User: The target is a flavin reductase like domain-containing protein: MYLLLGYSSISRMLQTSLGLKYMIDQSTIDLRKAFGNFATGITVITTVDNIGSPQGITVNSFSTVSLKPPLISWCIGREAKLFNLFKKTEYFAVNILSNNQRSVSELFASSKENKFSEQKWYHGAKNLPLLDNCACQFLCSTEHRYPGGDHLILIGRVMQINDNGYLPLIYHGGNYQELK

The starting binder is a nanobody: EVQLVESGGGLVQPGGSLRLSCAASGFTFDQYAMYWVRQAPGKGLEWVATIMARGGITYYVDSVKGRFTISRDNAKKSLYLQMNSLRAEDTAVYYCARNLNPNIVILSDVLLNLYRGQGTLVTVSS

Structure prediction before any mutation:
Amino acid sequence: MYLLLGYSSISRMLQTSLGLKYMIDQSTIDLRKAFGNFATGITVITTVDNIGSPQGITVNSFSTVSLKPPLISWCIGREAKLFNLFKKTEYFAVNILSNNQRSVSELFASSKENKFSEQKWYHGAKNLPLLDNCACQFLCSTEHRYPGGDHLILIGRVMQINDNGYLPLIYHGGNYQELK
Amino acid sequence: EVQLVESGGGLVQPGGSLRLSCAASGFTFDQYAMYWVRQAPGKGLEWVATIMARGGITYYVDSVKGRFTISRDNAKKSLYLQMNSLRAEDTAVYYCARNLNPNIVILSDVLLNLYRGQGTLVTVSS
């Protein structure tokens, strides 16, 4: 899965490590597998909760929407742990991961607690958590929320750009890739 | 040394126009997004407009859209603000500004840690 990294990535990795990957996957055509043909970057979307604690989730659904106004989009699954937080948050940051941040991608896709104790990060505008060493970051206000089936589509208006220009982490076919 | 020198302020009646200019020196002007920000009497600093380093792409606070035009001339290292249909609420000291770090671009009124000049006063009054 490649819109919901947590479920598909873990499942495929377990199947691959057990040597049963094709027998299980061959039983059905998987829409997630077909979606994986579209190569993407990887982002961690961050915000603060109602007590000011940093929260974040890995997604590969980030896309650009508009230059004027400056809009981006991303999607969160309705069953995600952080769904209710993002349903109401006024602000969020898009942290586009760099090619050396695969472990960050896997951490924020997992169910682990205390994810921010394992990473260097700081507060930006609107107290938004910003991860260190990202390729680029967009600090956004939430502009719109639209239903998207089993996901919610969030539209962000870009308030600030931090562009370090590092090579991005790439995801294709359920696997991390490198740009050449 | 980085210098930003604003000019063109003055007294103008409501509905009038002014053109502000900013002469920049001491840095690679075409590598930075540039801003106009303003401070009304007794108020905090307000973001007015952003122009990207290469020009062509601009953003404005809603209260000035359609009335103000930010522009730049990278060959002359100059930034401009054409202000039309001026209103009393536009009265402020106007500052030419840039980010401390060229990797950061501000597109709204969120972070004003900017390097700015001394400003030029615009007074809109009958």

Where do they meet?

Reply: Mainly along a target strand running from Val158 to Asp163. In the binder's CDR3, Asn103, Val105 and Leu107 pair backbone to backbone with target Asp163, Ile161 and Met159. In CDR2, Thr58 and Tyr59 meet a target loop carrying Leu67, Lys68 and Pro70. Numbering is sequential along each chain and follows no antibody scheme. All structures and binding effects here are computed predictions, not measurements.

User: Call the best design so far the parent. What happens with Ile57 to Phe, Val110 to Thr and Asn113 to Gly?

Reply: The modelled interface deteriorates. Phe57 rests against target Leu67, where isoleucine only grazed Lys68. Thr110 keeps valine's contact with target Met159, hydrogen bonds to its backbone and reaches Ala125, while position 113 stays out of steady contact. These apparent gains do not explain the decline.

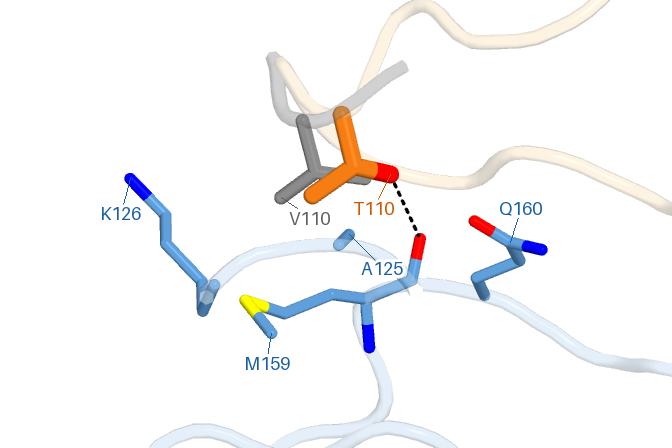
Val110 to Thr, with the old side chain gray, the new one orange, and target Ala125, Lys126, Met159 and Gln160 blue. Dashes in these pictures mark polar contacts in a single prediction; the description keeps to bonds found in a majority of the models.

User: And Tyr59 to Val with Ile104 to Asp?

Reply: The interface deteriorates sharply, and the variant cannot be placed reliably. In the parent, Tyr59 hydrogen bonds to the target's Leu67 backbone and lies against Pro70, while Ile104 leans on target Gln160. Valine lacks tyrosine's reach and aspartate puts charge into a packing position, so either could be responsible.

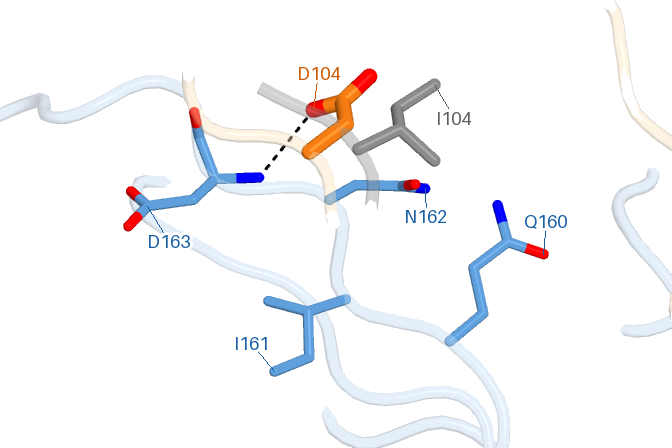
Ile104 to Asp beside target Gln160, Ile161, Asn162 and Asp163.

User: What about Thr58 to Glu?

Reply: This improves the modelled interface. Threonine's hydrogen bonding with target Lys68 gives way to a salt bridge, suggesting that a negative charge suits the positive lysine better than a neutral hydroxyl. The Glu58 variant becomes the parent.

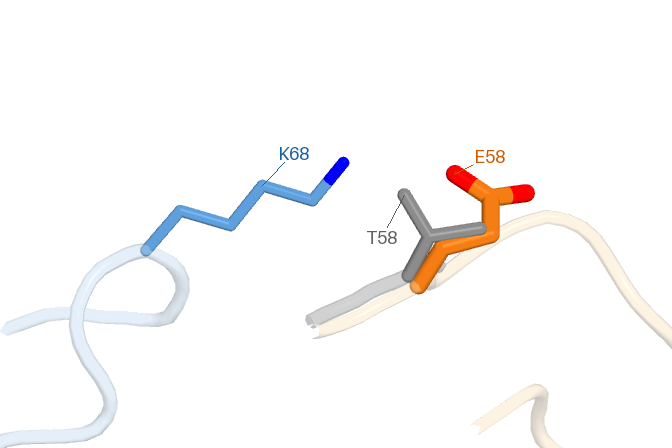
Thr58 to Glu beside target Lys68.

User: Tyr59 to Phe, Val105 to Asn and Leu112 to Gln?

Reply: A large deterioration follows, with no dependable pose. Phenylalanine lacks the hydroxyl that probably bonds to target Leu67, and asparagine makes the position paired with target Ile161 polar. Leu112 only brushes target Gln160 in the parent, so it seems a less likely cause.

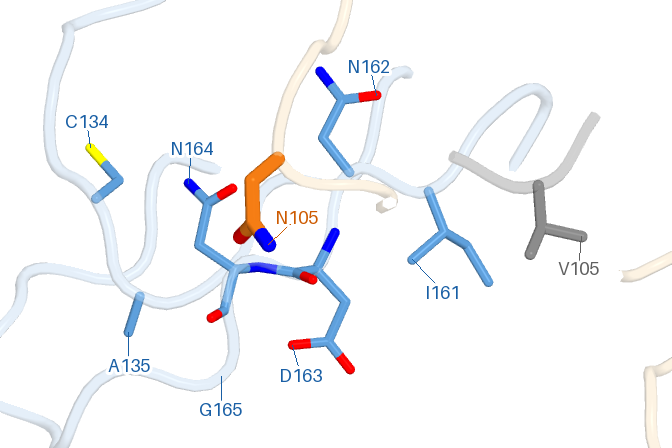
Val105 to Asn, with the variant laid onto the parent's pose, near target Ile161, Asn162 and Asp163.

User: How about Asp30 to Ser, Asn103 to Arg and Leu112 to Gln?

Reply: The modelled interface improves, and all three are carried forward. Arg103 keeps asparagine's backbone pairing and packing with target Asp163, and also lies against Asn164 and hydrogen bonds to its backbone. Position 30 in CDR1 still has no lasting contact, and 112 still only skims target Gln160. Arginine's longer reach is a plausible explanation, though no variant isolates it.

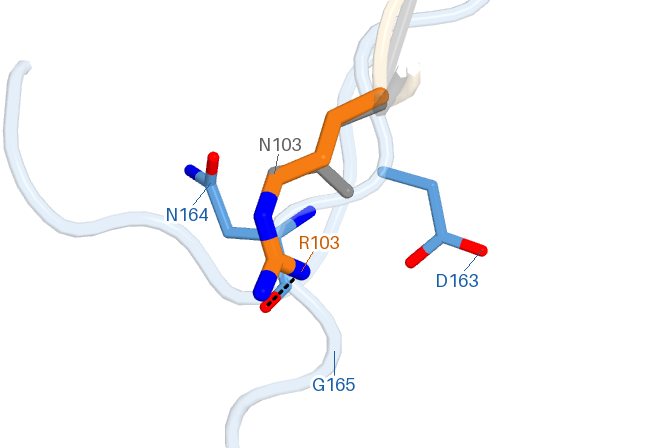
Asn103 to Arg beside target Asp163, Asn164 and Gly165.

User: Ile57 to Arg, Tyr59 to Trp and Leu107 to Ile?

Reply: Together they make the interface deteriorate markedly. Trp59 loses the bond to target Leu67 and hardly reaches Pro70, and Ile107 exchanges packing on target Ile161 for Met159. Arg57 finds no steady partner, and the Glu58 salt bridge disappears. New contacts from binder Ile104 to target Asn162 and binder Gln112 to target Ala125 apparently cannot compensate.

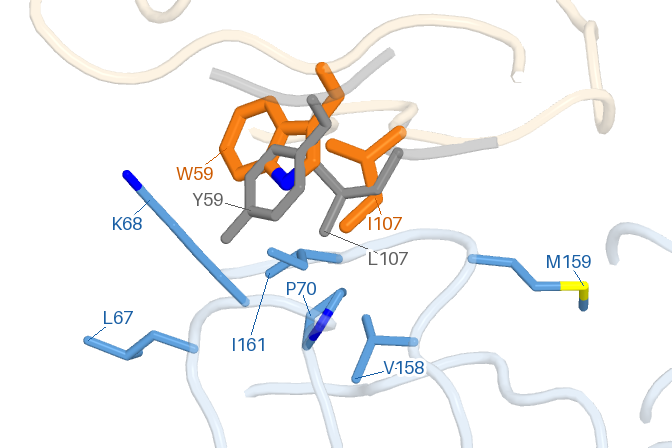
Leu107 to Ile and Tyr59 to Trp among target Leu67, Lys68, Pro70, Val158, Met159 and Ile161.

User: What if Tyr59 to Trp comes with Leu107 to Thr?

Reply: The modelled interface deteriorates. Here Trp59 preserves tyrosine's contacts. Thr107 hydrogen bonds to the backbone of target Val158 and Met159 but gives up leucine's packing against Pro70, Val158 and Ile161. Polar bonds seem a poor exchange for covering that hydrophobic patch, although the tryptophan may contribute.

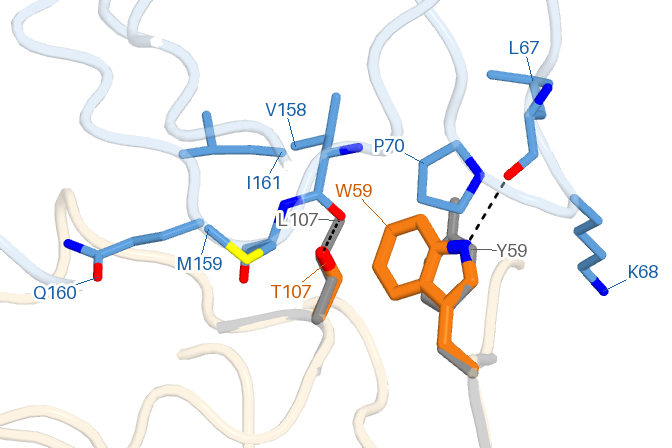
Leu107 to Thr and Tyr59 to Trp near target Leu67, Pro70, Val158, Met159 and Ile161.

User: Val105 to Lys alone?

Reply: The predicted deterioration is large. The backbone bond to target Ile161 survives, so the contacts offer no explanation. Valine's nonpolar character and preference for strand geometry may both matter here.

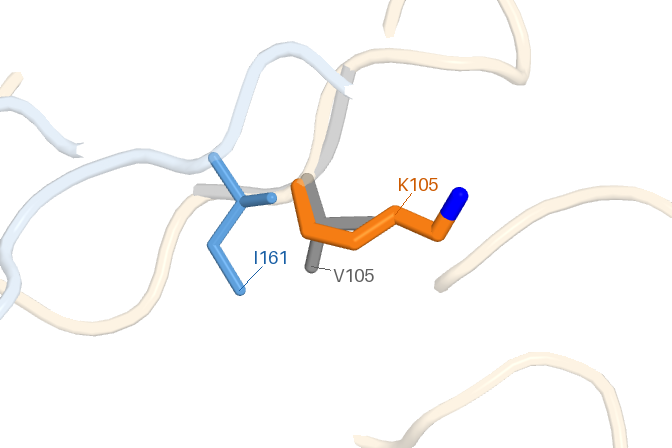
Val105 to Lys beside target Ile161.

User: And Arg103 to Ser with Ile106 to Phe?

Reply: The interface deteriorates severely, leaving the binder's placement uncertain. Serine is probably too short to reproduce arginine's contacts with target Asn164, while phenylalanine adds bulk where Ile106 only grazes target Met159. Their effects cannot be separated.

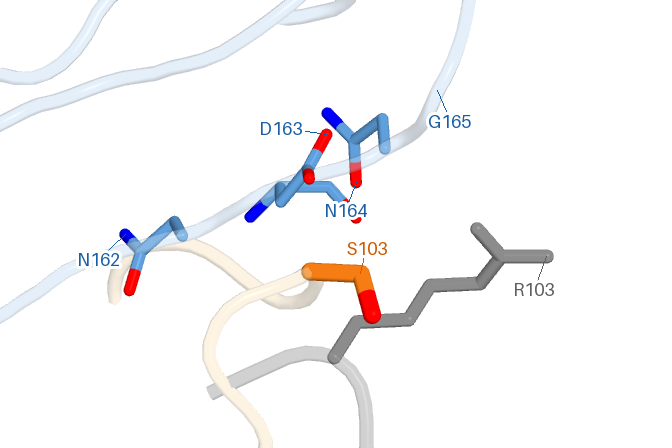
Arg103 to Ser, with the variant laid onto the parent's pose, beside target Asn162 through Gly165.

User: What does Glu58 to Asp do?

Reply: The modelled interface holds about level, and the parent keeps Glu58. Aspartate also forms the salt bridge with target Lys68 and adds a backbone hydrogen bond to it. Charge appears to count for more than length.

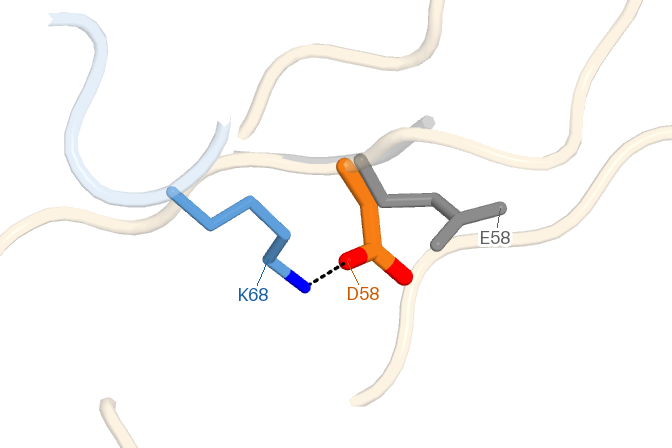
Glu58 to Asp beside target Lys68.

User: Glu58 to Trp with Leu107 to Trp?

Reply: The interface deteriorates greatly, and no trustworthy pose emerges. The acid that pairs with target Lys68 is gone, and an indole ring may be too large for leucine's place among target Pro70, Val158 and Ile161.

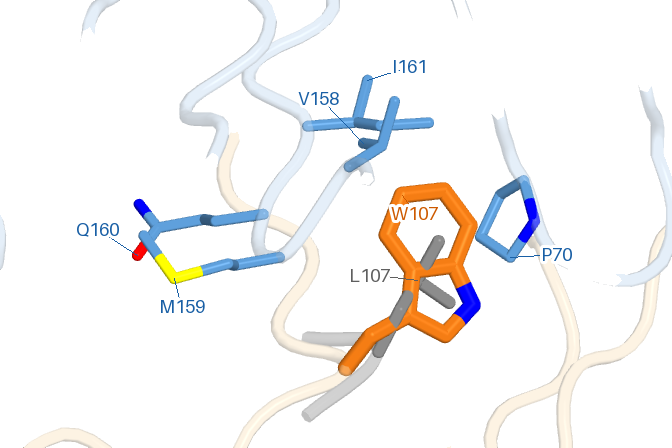
Leu107 to Trp near target Pro70 and Val158 through Ile161.

User: How do Ile104 to Leu and Val105 to Thr fare?

Reply: The modelled interface deteriorates steeply, and the binder shifts. Position 104 leaves target Gln160 and merely brushes Ile161, Thr105 loses the backbone pairing with Ile161, and binder Val110 comes off target Ala125 and Met159. Even substitutions of similar size can apparently unseat this stretch when branching and polarity change.

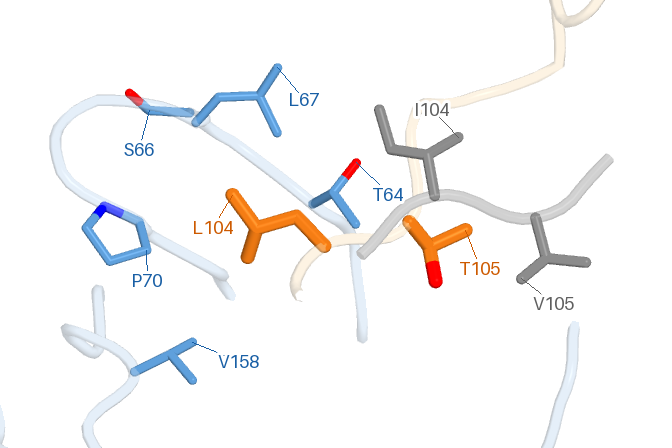
Val105 to Thr and Ile104 to Leu, with the parent laid onto the new pose, near target Thr64, Ser66, Leu67, Pro70 and Val158.

User: Ile57 to Leu, Ile104 to Thr and Ser108 to Ala?

Reply: The prediction is essentially unchanged, so the parent stays. Leu57 sits more fully against target Lys68, Thr104 keeps the packing on target Gln160 and adds a hydrogen bond to Asn162, and Ala108 touches target Met159 as serine does. The added contacts bring no clear net benefit.

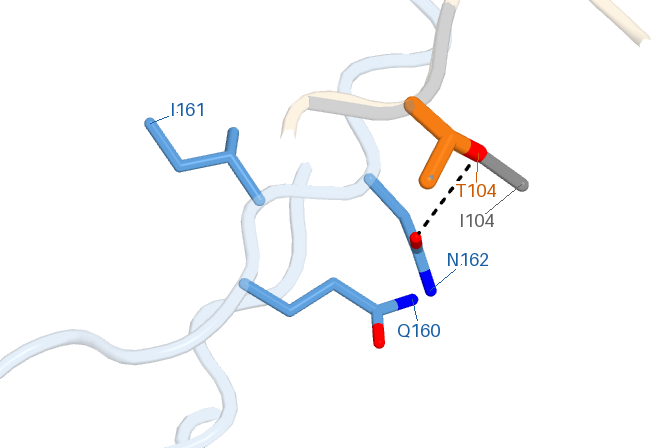
Ile104 to Thr beside target Gln160, Ile161 and Asn162.

User: What about Met52 to Phe with Ser108 to Ala?

Reply: The modelled interface improves, making this variant the parent. In CDR2, Met52 has no steady contact, whereas Phe52 settles against target Ile161, a good hydrophobic match. Ala108 adds a backbone bond to target Met159, and binder Leu107 now packs against that residue too. Since Ala108 also appears in the preceding neutral variant, Phe52 may matter more, but neither is tested alone.

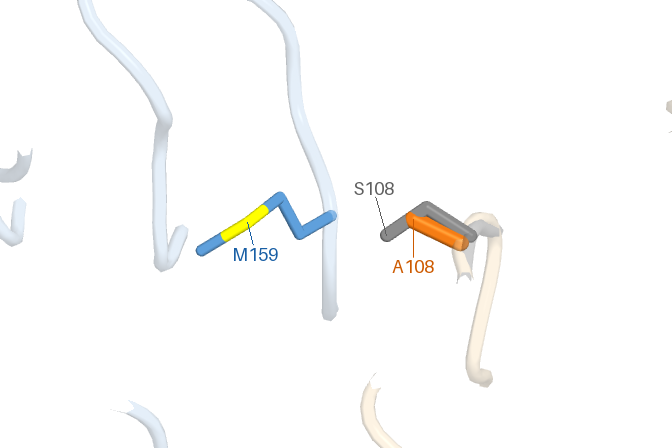
Ser108 to Ala beside target Met159.

User: Glu58 to Lys, Val105 to Leu and Leu107 to Val?

Reply: These cause a large deterioration in the modelled interface. Lys58 loses contact with target Lys68, as expected of like charges. The shorter Val107 no longer reaches target Pro70 or Ile161. Leu105 gains packing on Ile161 while binder Phe52 loses it, perhaps because they compete for space.

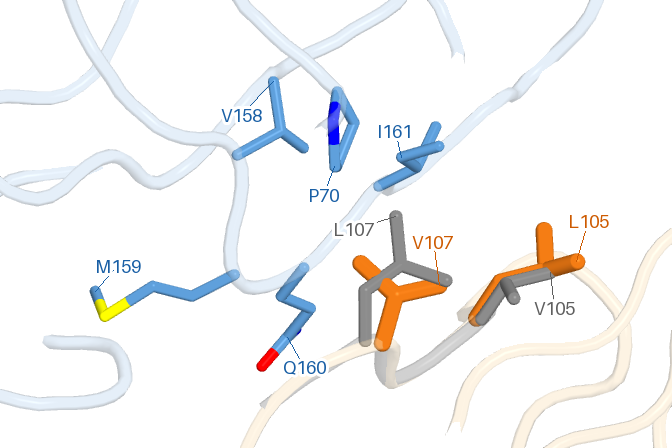
Leu107 to Val and Val105 to Leu near target Pro70 and Val158 through Ile161.

User: Ala108 to Ile by itself?

Reply: The modelled interface deteriorates sharply. Isoleucine still touches target Met159, but the backbone bond to it is lost. A bulky, branched side chain probably keeps the main chains apart.

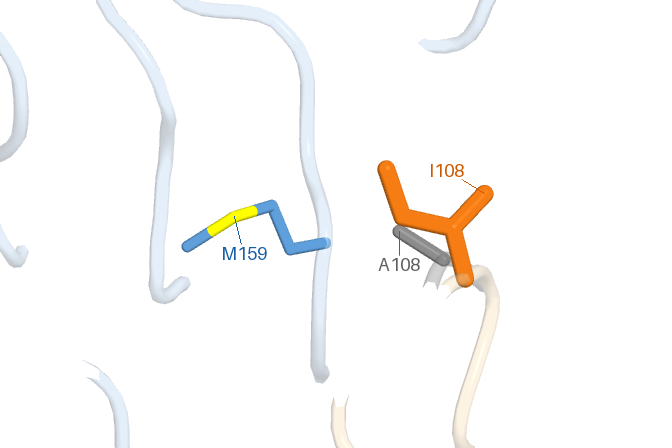
Ala108 to Ile beside target Met159.

User: And Glu58 to Ile with Leu107 to Tyr?

Reply: The deterioration is severe, with no reliable arrangement predicted. Isoleucine cannot form the salt bridge to target Lys68, and tyrosine may be too long and polar for the patch that leucine covers.

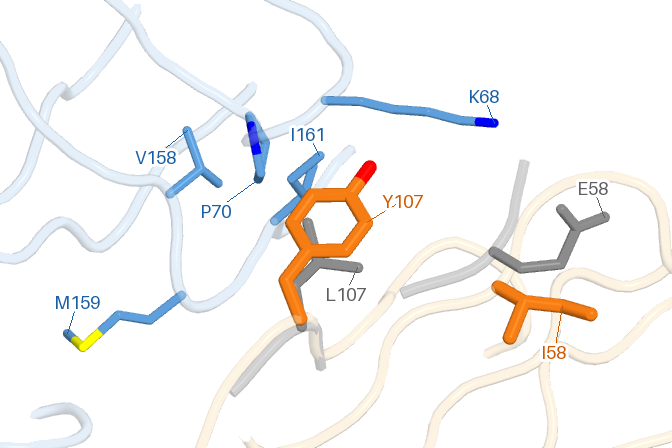
Leu107 to Tyr and Glu58 to Ile among target Lys68, Pro70, Val158, Met159 and Ile161.

User: Arg103 to Ala, Val105 to Thr and Ala108 to Lys?

Reply: The modelled interface deteriorates heavily. All three positions keep their backbone pairing, but Ala103 loses the packing on target Asp163 and Asn164, and Lys108 brings positive charge close to target Arg157. The Glu58 salt bridge and Leu107's packing on target Met159 also vanish. Backbone pairing alone appears insufficient.

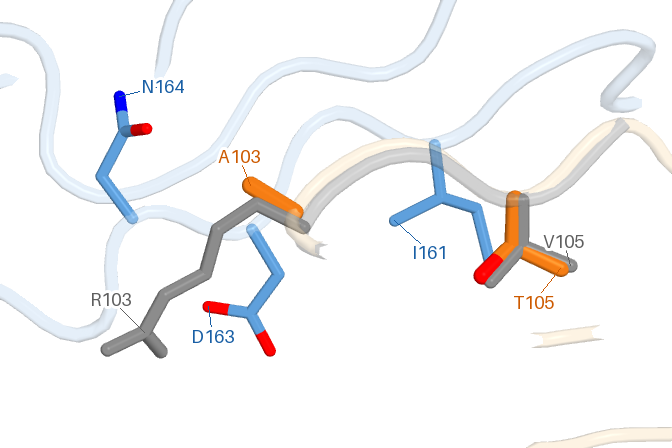
Arg103 to Ala and Val105 to Thr beside target Ile161, Asp163 and Asn164.

User: Which design comes out best overall?

Reply: The one carrying Asp30 to Ser, Met52 to Phe, Thr58 to Glu, Asn103 to Arg, Ser108 to Ala and Leu112 to Gln. Its interface is confidently predicted and greatly improved over the start.

Its sequence is: EVQLVESGGGLVQPGGSLRLSCAASGFTFSQYAMYWVRQAPGKGLEWVATIFARGGIEYYVDSVKGRFTISRDNAKKSLYLQMNSLRAEDTAVYYCARNLNPRIVILADVLQNLYRGQGTLVTVSS

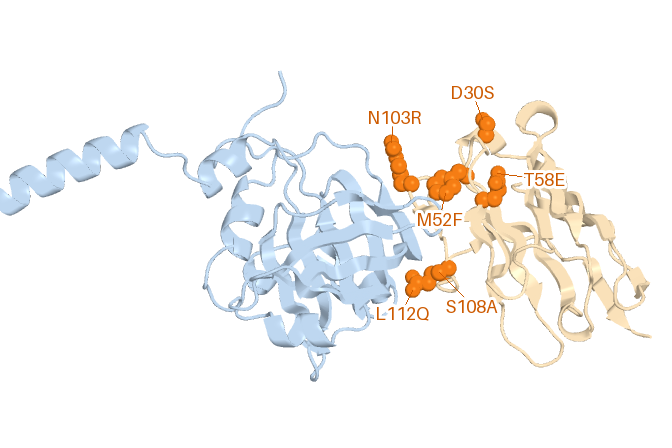
The whole final complex, with the target pale blue, the binder pale orange and side chains that differ from the start as orange spheres.

User: So what does this target want from a binder?

Reply: The predictions favor a CDR3 that pairs with the backbone of target Met159, Ile161 and Asp163 through binder positions 103, 105, 107 and 108. The preferred side chains are a long arginine at 103, valine at 105, leucine at 107 to cover the hydrophobic patch around target Pro70, and a small residue such as alanine at 108. Binder Ile104 and Val110 add packing, and threonine appears tolerated at 104. In CDR2, the predictions favor phenylalanine at 52 against target Ile161, either acid at 58 for target Lys68, and tyrosine at 59 for target Leu67 and Pro70.

The clearest things to avoid are lysine at 105 and isoleucine at 108, each strongly unfavorable on its own. Removing the acid at 58, shortening Arg103, or replacing Tyr59 or Leu107 also looks unfavorable, though that evidence comes only from combined substitutions.